User: The target is single-stranded DNA-binding protein from Pasteurellaceae.

Target sequence: MKDLSNYLLKVEILPDSKVVERSGVSEKTGKEWHIKTQQAYIHLGKPYPSEFKIKVPDGSEPYPEGFYYLHPLSFKVSSYLDNIQLNDIVLIPVDEY

Starting antibody Fv, numbered sequentially along each chain: VH: QVQLVQSGAEVKKPGASVKVSCKASGYIFKPSAIHWVRQAPGQGLEWIGKINTKSGRTHFNQKFEDRATLTVDRSTSTVYMELSSLRSEDTAVYYCAKQVLFAILYWGQGTTVTVSS VL: DIQMTQSPSSLSASVGDRVTITCRTSGNVYGLLAWYQQKPGKAPKLLIYNADDLEDAVPSRFSGSGSGTDYTLTISSLQPEDFATYYCQHLFTRVSTFGGGTKVEIK

Computed backbone of the complex, before any changes:
Amino acid sequence: MKDLSNYLLKVEILPDSKVVERSGVSEKTGKEWHIKTQQAYIHLGKPYPSEFKIKVPDGSEPYPEGFYYLHPLSFKVSSYLDNIQLNDIVLIPVDEY
Amino acid sequence: QVQLVQSGAEVKKPGASVKVSCKASGYIFKPSAIHWVRQAPGQGLEWIGKINTKSGRTHFNQKFEDRATLTVDRSTSTVYMELSSLRSEDTAVYYCAKQVLFAILYWGQGTTVTVSS
Amino acid sequence: DIQMTQSPSSLSASVGDRVTITCRTSGNVYGLLAWYQQKPGKAPKLLIYNADDLEDAVPSRFSGSGSGTDYTLTISSLQPEDFATYYCQHLFTRVSTFGGGTKVEIK
């Protein structure tokens, strides 16, 4: 295994990062929906990190505050068009600040 | 290649402390966690804790949190684990181990600590 | 903290057998799970990381699989040198844990 950390995107969970839970009823289908998201920040080479949201699956805990790398398992190749797509976001915890 | 060389075997009495050193040598690209893991005779691996070699931040198994101390000397690339208030149950081989991204990849040779009256 | 339940605790098998070892986690570790081999008197050795990624120089008869809370190490054709104890470890949280180990004995 080679140390690829220089090539991994950095993600931060801040101490005050919000976890937002929303639900409703679809007007089109009449079915209930429920979604839980966690606020996070990704470093994309810009002066400031970009805010994004991580889906928190039902029964899963949100990530604690701290520093992470974006795990390569967060990506997949679409079986239909061979496009790179996001899978579920997976983070690797680190202690660097 | 990264190598982890640990200090030699220790024999201690109950109530004493032990301090085990772990010197990293070889080429190191990035700061990473050094884990400490012990194994009592005939038993499985037990995770003690880890230290980040750059920040000095530590995380511990709750079982050891009140007795274990991890420190780093960056000038010598050496990590130390100190376990206090030793009991006979602390008799074990103690390993330091370096995490590389996704897993522990490099292990020290182990240090036998024997606690007997 | 995430608990690791490894089974079986021991097994005996013949050379050439397919061996399966399981690791169940108390919470989702999202594939951030490693497998280690330890021979008597030696430090553990990494076999598998990220649940199914084979470490360099590890024989291809070793494979990993699983997701969520259920993970498996498979030895497709057991060899005499595979007599050892096997451990799973999660690295999903900053506090890590090992499974209890599986001792594999060759008949």

Model: All structures and binding outcomes here are predictions, with no experimental measurements behind them.

User: What happens with light Tyr49 to Arg plus light Arg94 to Lys?

Model: The pair is predicted to be strongly deleterious. Originally, light Tyr49 rests against target Met1. Light Arg94 forms a salt bridge with target Asp95, packs against Tyr68 and Pro93, and hydrogen-bonds to Tyr68 and the backbone of Phe67 and Val94. The variant has no reliable binding pose. Lysine keeps the charge but may not sustain arginine's hydrogen bonds, though either mutation could be responsible.

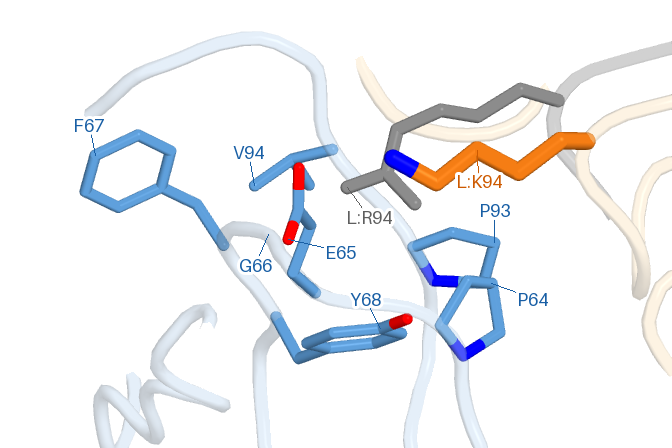
Light Arg94 to Lys, old side chain gray and new orange, with target residues including Phe67, Tyr68 and Val94 in blue. Only one of the repeated predictions is pictured each time, with dashes for its possible hydrogen bonds; some don't hold up in repeat predictions, and the text doesn't count them.

User: And light Leu32 to Gln?

Model: This is predicted to be beneficial and becomes the working design. Glutamine keeps leucine's contacts with target His71 and Val90 and adds a hydrogen bond to the backbone of target Leu91. Light Asn50 also gains contact with target Leu73. The amide probably helps by satisfying a backbone polar group without sacrificing packing.

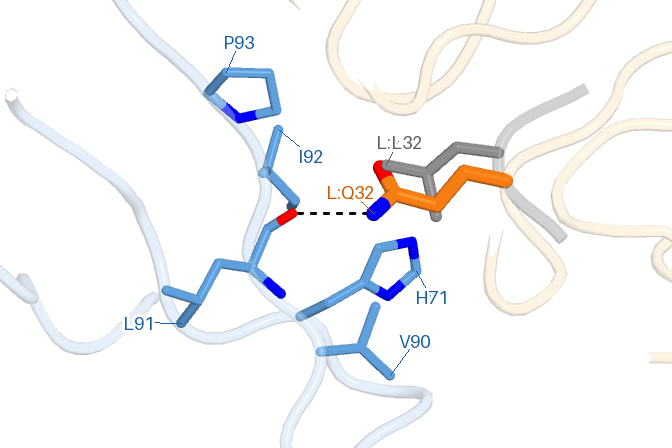
Light Leu32 to Gln beside target His71, Val90 and Leu91.

User: What about heavy His59 to Tyr with light Tyr30 to Leu?

Model: Together they are predicted to be harmful, so neither stays. Heavy Tyr59 preserves the hydrogen bond to target Asp95. Light Leu30 still touches target Pro57 and Val90 but loses tyrosine's hydrogen bond to Ser60. The backbone hydrogen bond from heavy Ser55 to target Glu96 also disappears. The two mutations' effects cannot be separated.

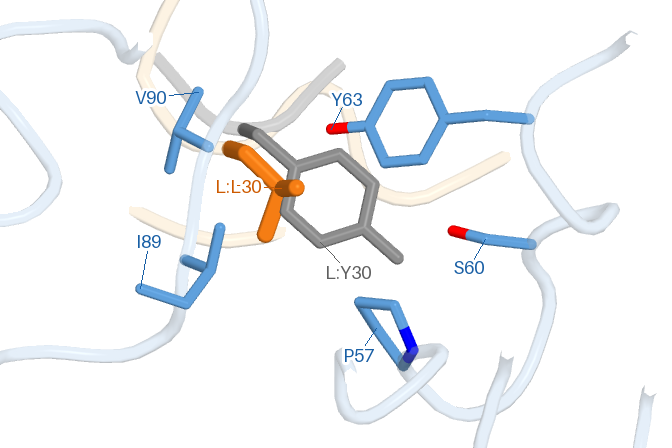
Light Tyr30 to Leu near target Pro57, Ser60 and Val90.

User: How does light Leu91 to Asp fare?

Model: It is predicted to be deleterious. Either side chain only grazes target Pro93, but hydrogen bonds vanish from light Tyr30, Gln32 and Arg94 to target Ser60, Leu91 and Tyr68, respectively. Putting a charge in place of a hydrophobic residue may unsettle the surrounding loops.

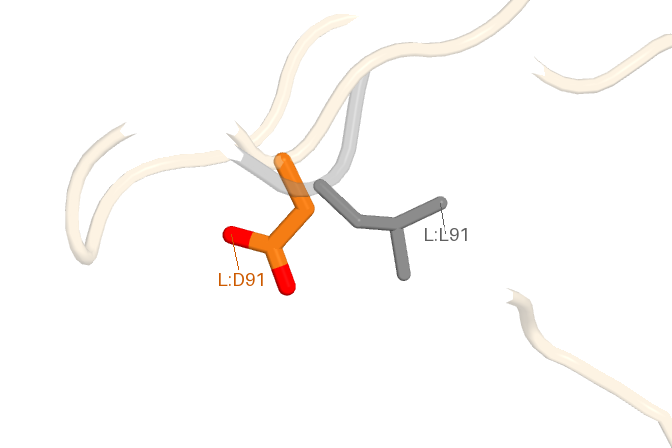
Light Leu91 to Asp, with no target residue near enough to show.

User: Light Phe92 to Trp?

Model: A harmful change, by the prediction. Both rings lie against target Tyr63, while heavy Lys54 loses contact with target Glu96. The larger ring finds no new partner, but the local contacts do not explain the decline.

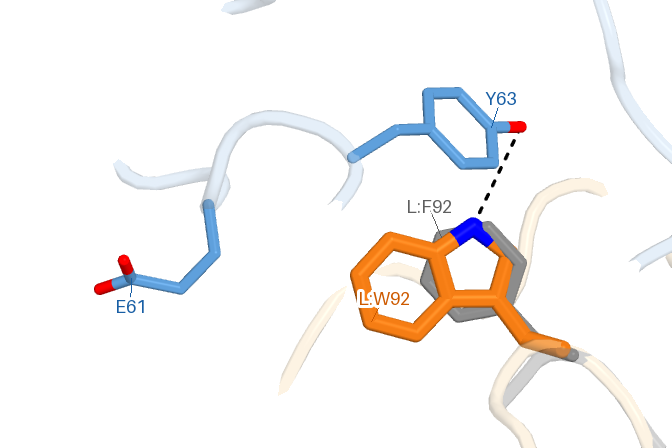
Light Phe92 to Trp with target Glu61 and Tyr63.

User: What does light Thr93 to Gln do?

Model: The variant is predicted to be deleterious. Threonine skims target Pro93, whereas glutamine brushes Pro57, Ser60 and Glu61. Heavy Ser55, heavy His59 and light Tyr30 lose their hydrogen bonds to target Glu96, Asp95 and Ser60, respectively, suggesting that the longer side chain shifts how the antibody sits.

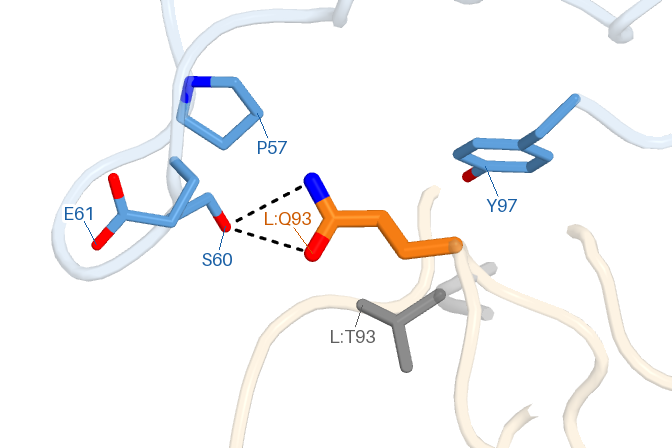
Light Thr93 to Gln near target Pro57, Ser60 and Glu61, with the old binder superimposed on the new pose.

User: And light Asn50 to Ala?

Model: This is predicted to be very harmful. Asparagine hydrogen-bonds to target His71 and touches Leu73, while the alanine variant cannot be placed with confidence. A methyl group cannot make that bond, which plausibly explains the loss.

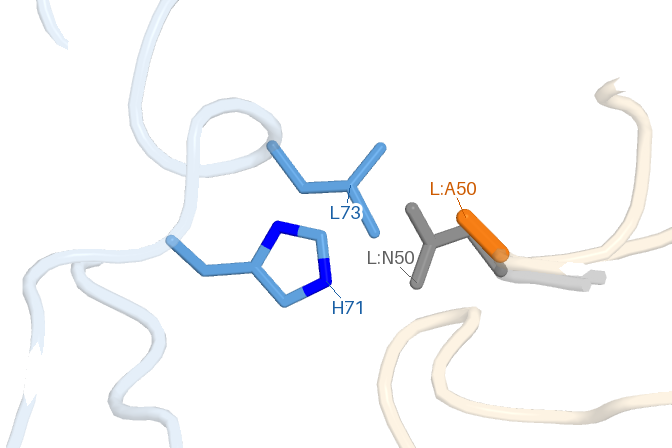
Light Asn50 to Ala beside target His71 and Leu73.

User: What about light Asn50 to Tyr?

Model: Tyrosine is also predicted to be strongly deleterious. No dependable pose shows what becomes of the contacts with target His71 and Leu73. With both smaller and larger replacements disfavored, the site seems to need a compact polar group.

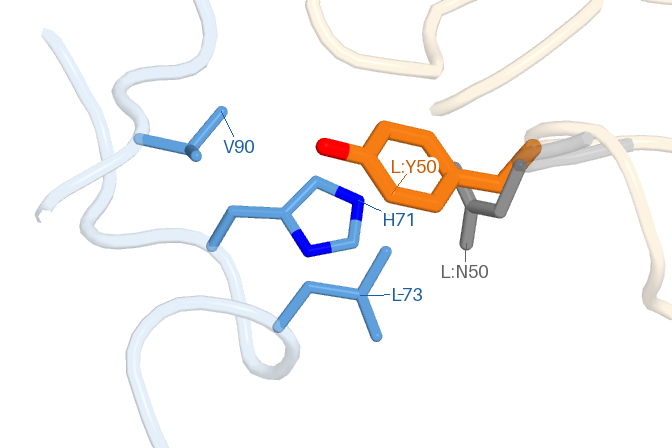
Light Asn50 to Tyr with target His71, Leu73 and Val90.

User: How about heavy Lys54 to Ser with light Arg94 to Ser?

Model: The combination is predicted to be severely harmful. In the working design, heavy Lys54 lies against target Glu96, and light Arg94 engages target Phe67, Tyr68 and Pro93 through Asp95. The variant's binding mode is uncertain. Serine probably lacks the reach for these contacts, although neither mutation is isolated.

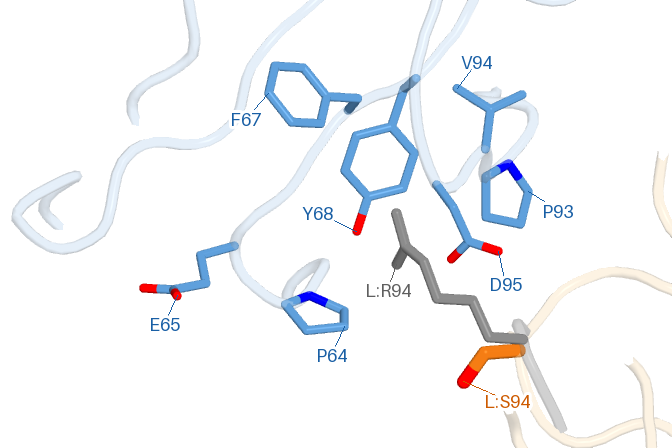
Light Arg94 to Ser near target Phe67, Tyr68 and Asp95, with the variant superimposed on the earlier pose.

User: Heavy Ser55 to Gly?

Model: Glycine is predicted to be helpful and joins light Gln32 in the working design. The backbone hydrogen bond to target Glu96 survives, since it needs no side chain, and heavy His59 gains packing against target Asp95. Glycine's conformational freedom may let the loop settle against this acidic stretch.

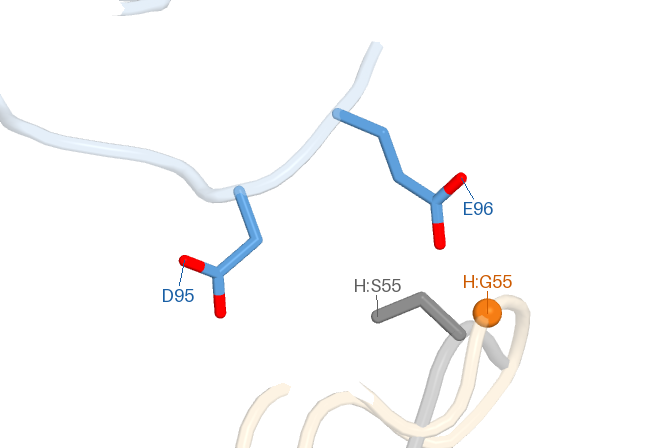
Heavy Ser55 to Gly beside target Asp95 and Glu96.

User: What follows from light Gln32 to Leu plus light Thr93 to Gln?

Model: They are predicted to be strongly deleterious together. Light Leu32 retains contact with target His71 and Val90 but gives up the bond to the target's Leu91 backbone, and light Gln93, like threonine, hardly reaches target Pro93. Light Tyr30 gains contact with target Pro57 but loses its Ser60 bond. Packing also disappears between heavy His59 and target Asp95, and between light Phe92 and target Tyr63. The earlier single mutations suggest that both changes contribute.

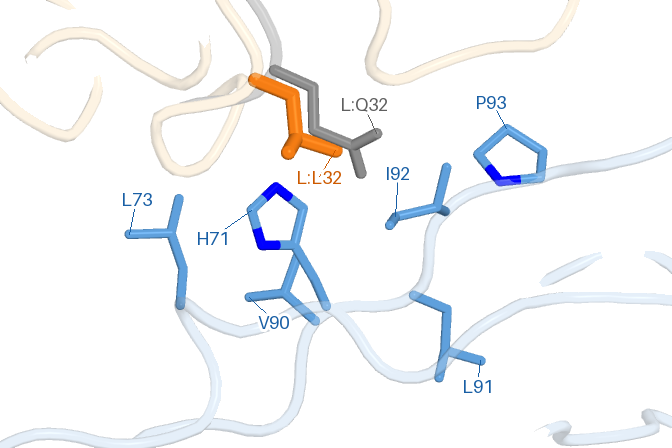
Light Gln32 to Leu with target His71, Val90 and Leu91.

User: And heavy Leu101 to Ile with light Tyr30 to Phe?

Model: This pair is predicted to be beneficial, and both enter the working design. Heavy Leu101 touches target Leu4, Ser5 and Leu8, whereas isoleucine meets Leu8, Tyr69 and Ile92. Light Phe30 trades the hydrogen bond to target Ser60 for packing, keeps Val90 and adds Pro57. Heavy Pro31 gains contact with target Glu96 and Tyr97, as does heavy Leu105 with target Met1. Better hydrophobic fit is a plausible cause, but neither mutation can be credited alone.

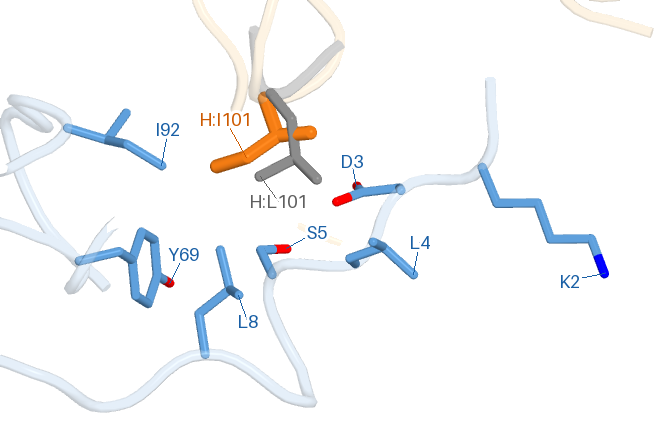
Heavy Leu101 to Ile among target Leu4, Ser5, Leu8, Tyr69 and Ile92.

User: What does light Arg94 to Tyr do?

Model: It is predicted to be harmful. Tyrosine keeps the bonds to the backbone of target Phe67 and Val94 and spreads across Pro64, Tyr68 and Pro93 through Asp95. However, arginine's Tyr68 hydrogen bond and Asp95 salt bridge are gone. Broader packing apparently cannot compensate, even with heavy Arg57 now forming a salt bridge to target Asp95.

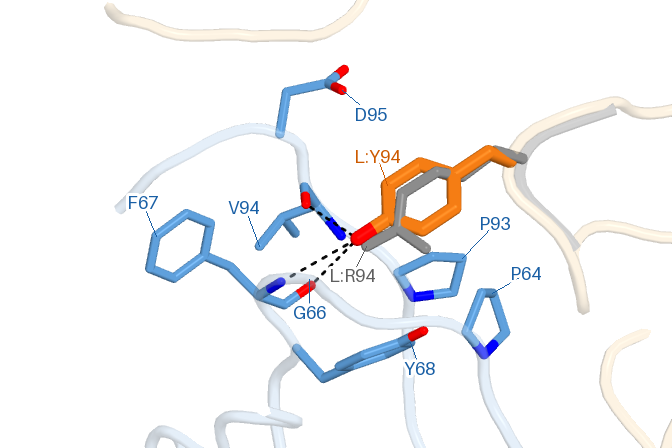
Light Arg94 to Tyr with target Phe67, Tyr68, Val94 and Asp95.

User: Heavy Ala103 to Tyr?

Model: The predicted effect is strongly deleterious. Alanine makes only glancing contact with target Met1, and the variant yields no trustworthy pose. There may be too little room for a ring.

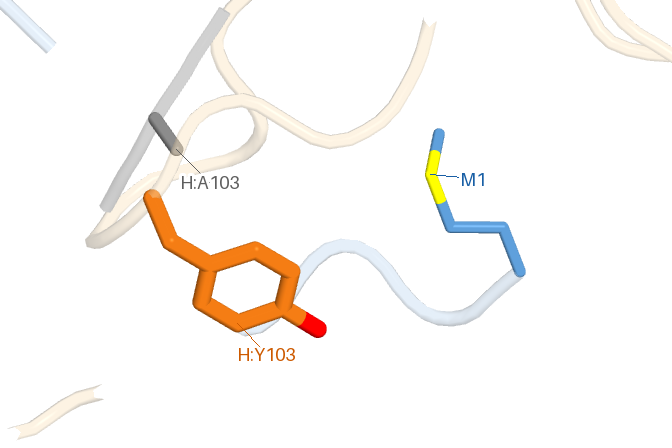
Heavy Ala103 to Tyr beside target Met1.

User: How does light Phe30 to Leu compare?

Model: It is predicted to be neutral, and the working design keeps phenylalanine. Leucine holds the contacts with target Pro57 and Val90 while losing Ser60, so a nonaromatic hydrophobic side chain appears sufficient in this background.

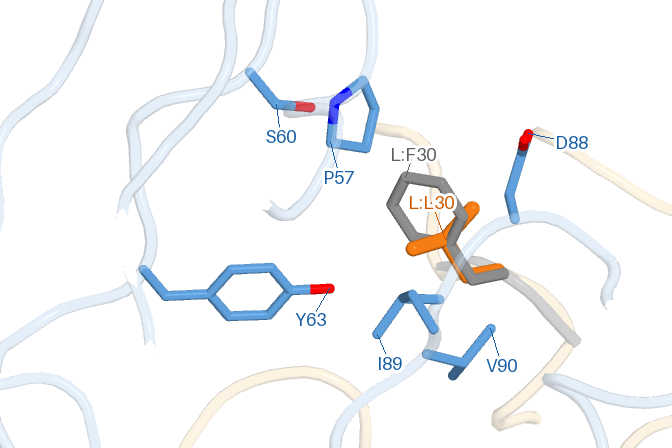
Light Phe30 to Leu near target Pro57, Ser60 and Val90.

User: Which design is best overall?

Model: The best carries heavy Ser55 to Gly, heavy Leu101 to Ile, light Tyr30 to Phe and light Leu32 to Gln. It is predicted to be far better than the start, with a confidently modelled interface.

Final design: VH: QVQLVQSGAEVKKPGASVKVSCKASGYIFKPSAIHWVRQAPGQGLEWIGKINTKGGRTHFNQKFEDRATLTVDRSTSTVYMELSSLRSEDTAVYYCAKQVIFAILYWGQGTTVTVSS VL: DIQMTQSPSSLSASVGDRVTITCRTSGNVFGQLAWYQQKPGKAPKLLIYNADDLEDAVPSRFSGSGSGTDYTLTISSLQPEDFATYYCQHLFTRVSTFGGGTKVEIK

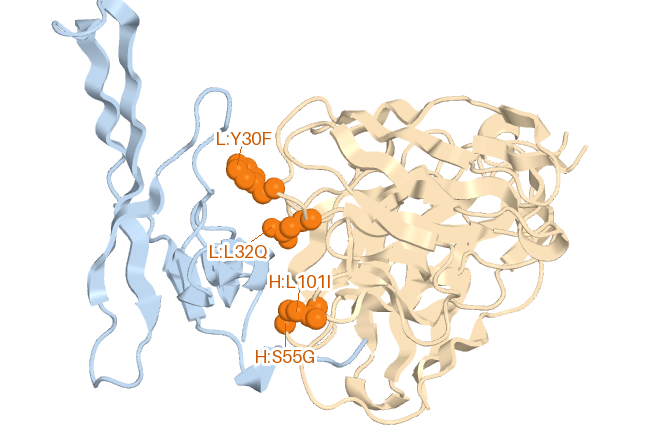
The final complex, target pale blue and binder pale orange, with side chains changed from the start as orange spheres.

User: What does this target want from a binder?

Model: The predictions favor specific polar side chains on the light chain: Arg94 for target Asp95, Tyr68 and nearby backbone, Asn50 for target His71, and Gln32 for the target's Leu91 backbone. Alongside these, they favor a hydrophobic residue at light 30 against target Pro57 and Val90, and glycine at heavy 55 beside target Glu96. Heavy Ile101, introduced only together with light Phe30, covers the hydrophobic surface around target Ile92 with the unvaried heavy Phe102.

They disfavor replacing light Arg94 or Asn50, adding negative charge at light 91, and adding bulk at light 92, light 93 or heavy 103. Even positions that scarcely meet the target can be costly to change.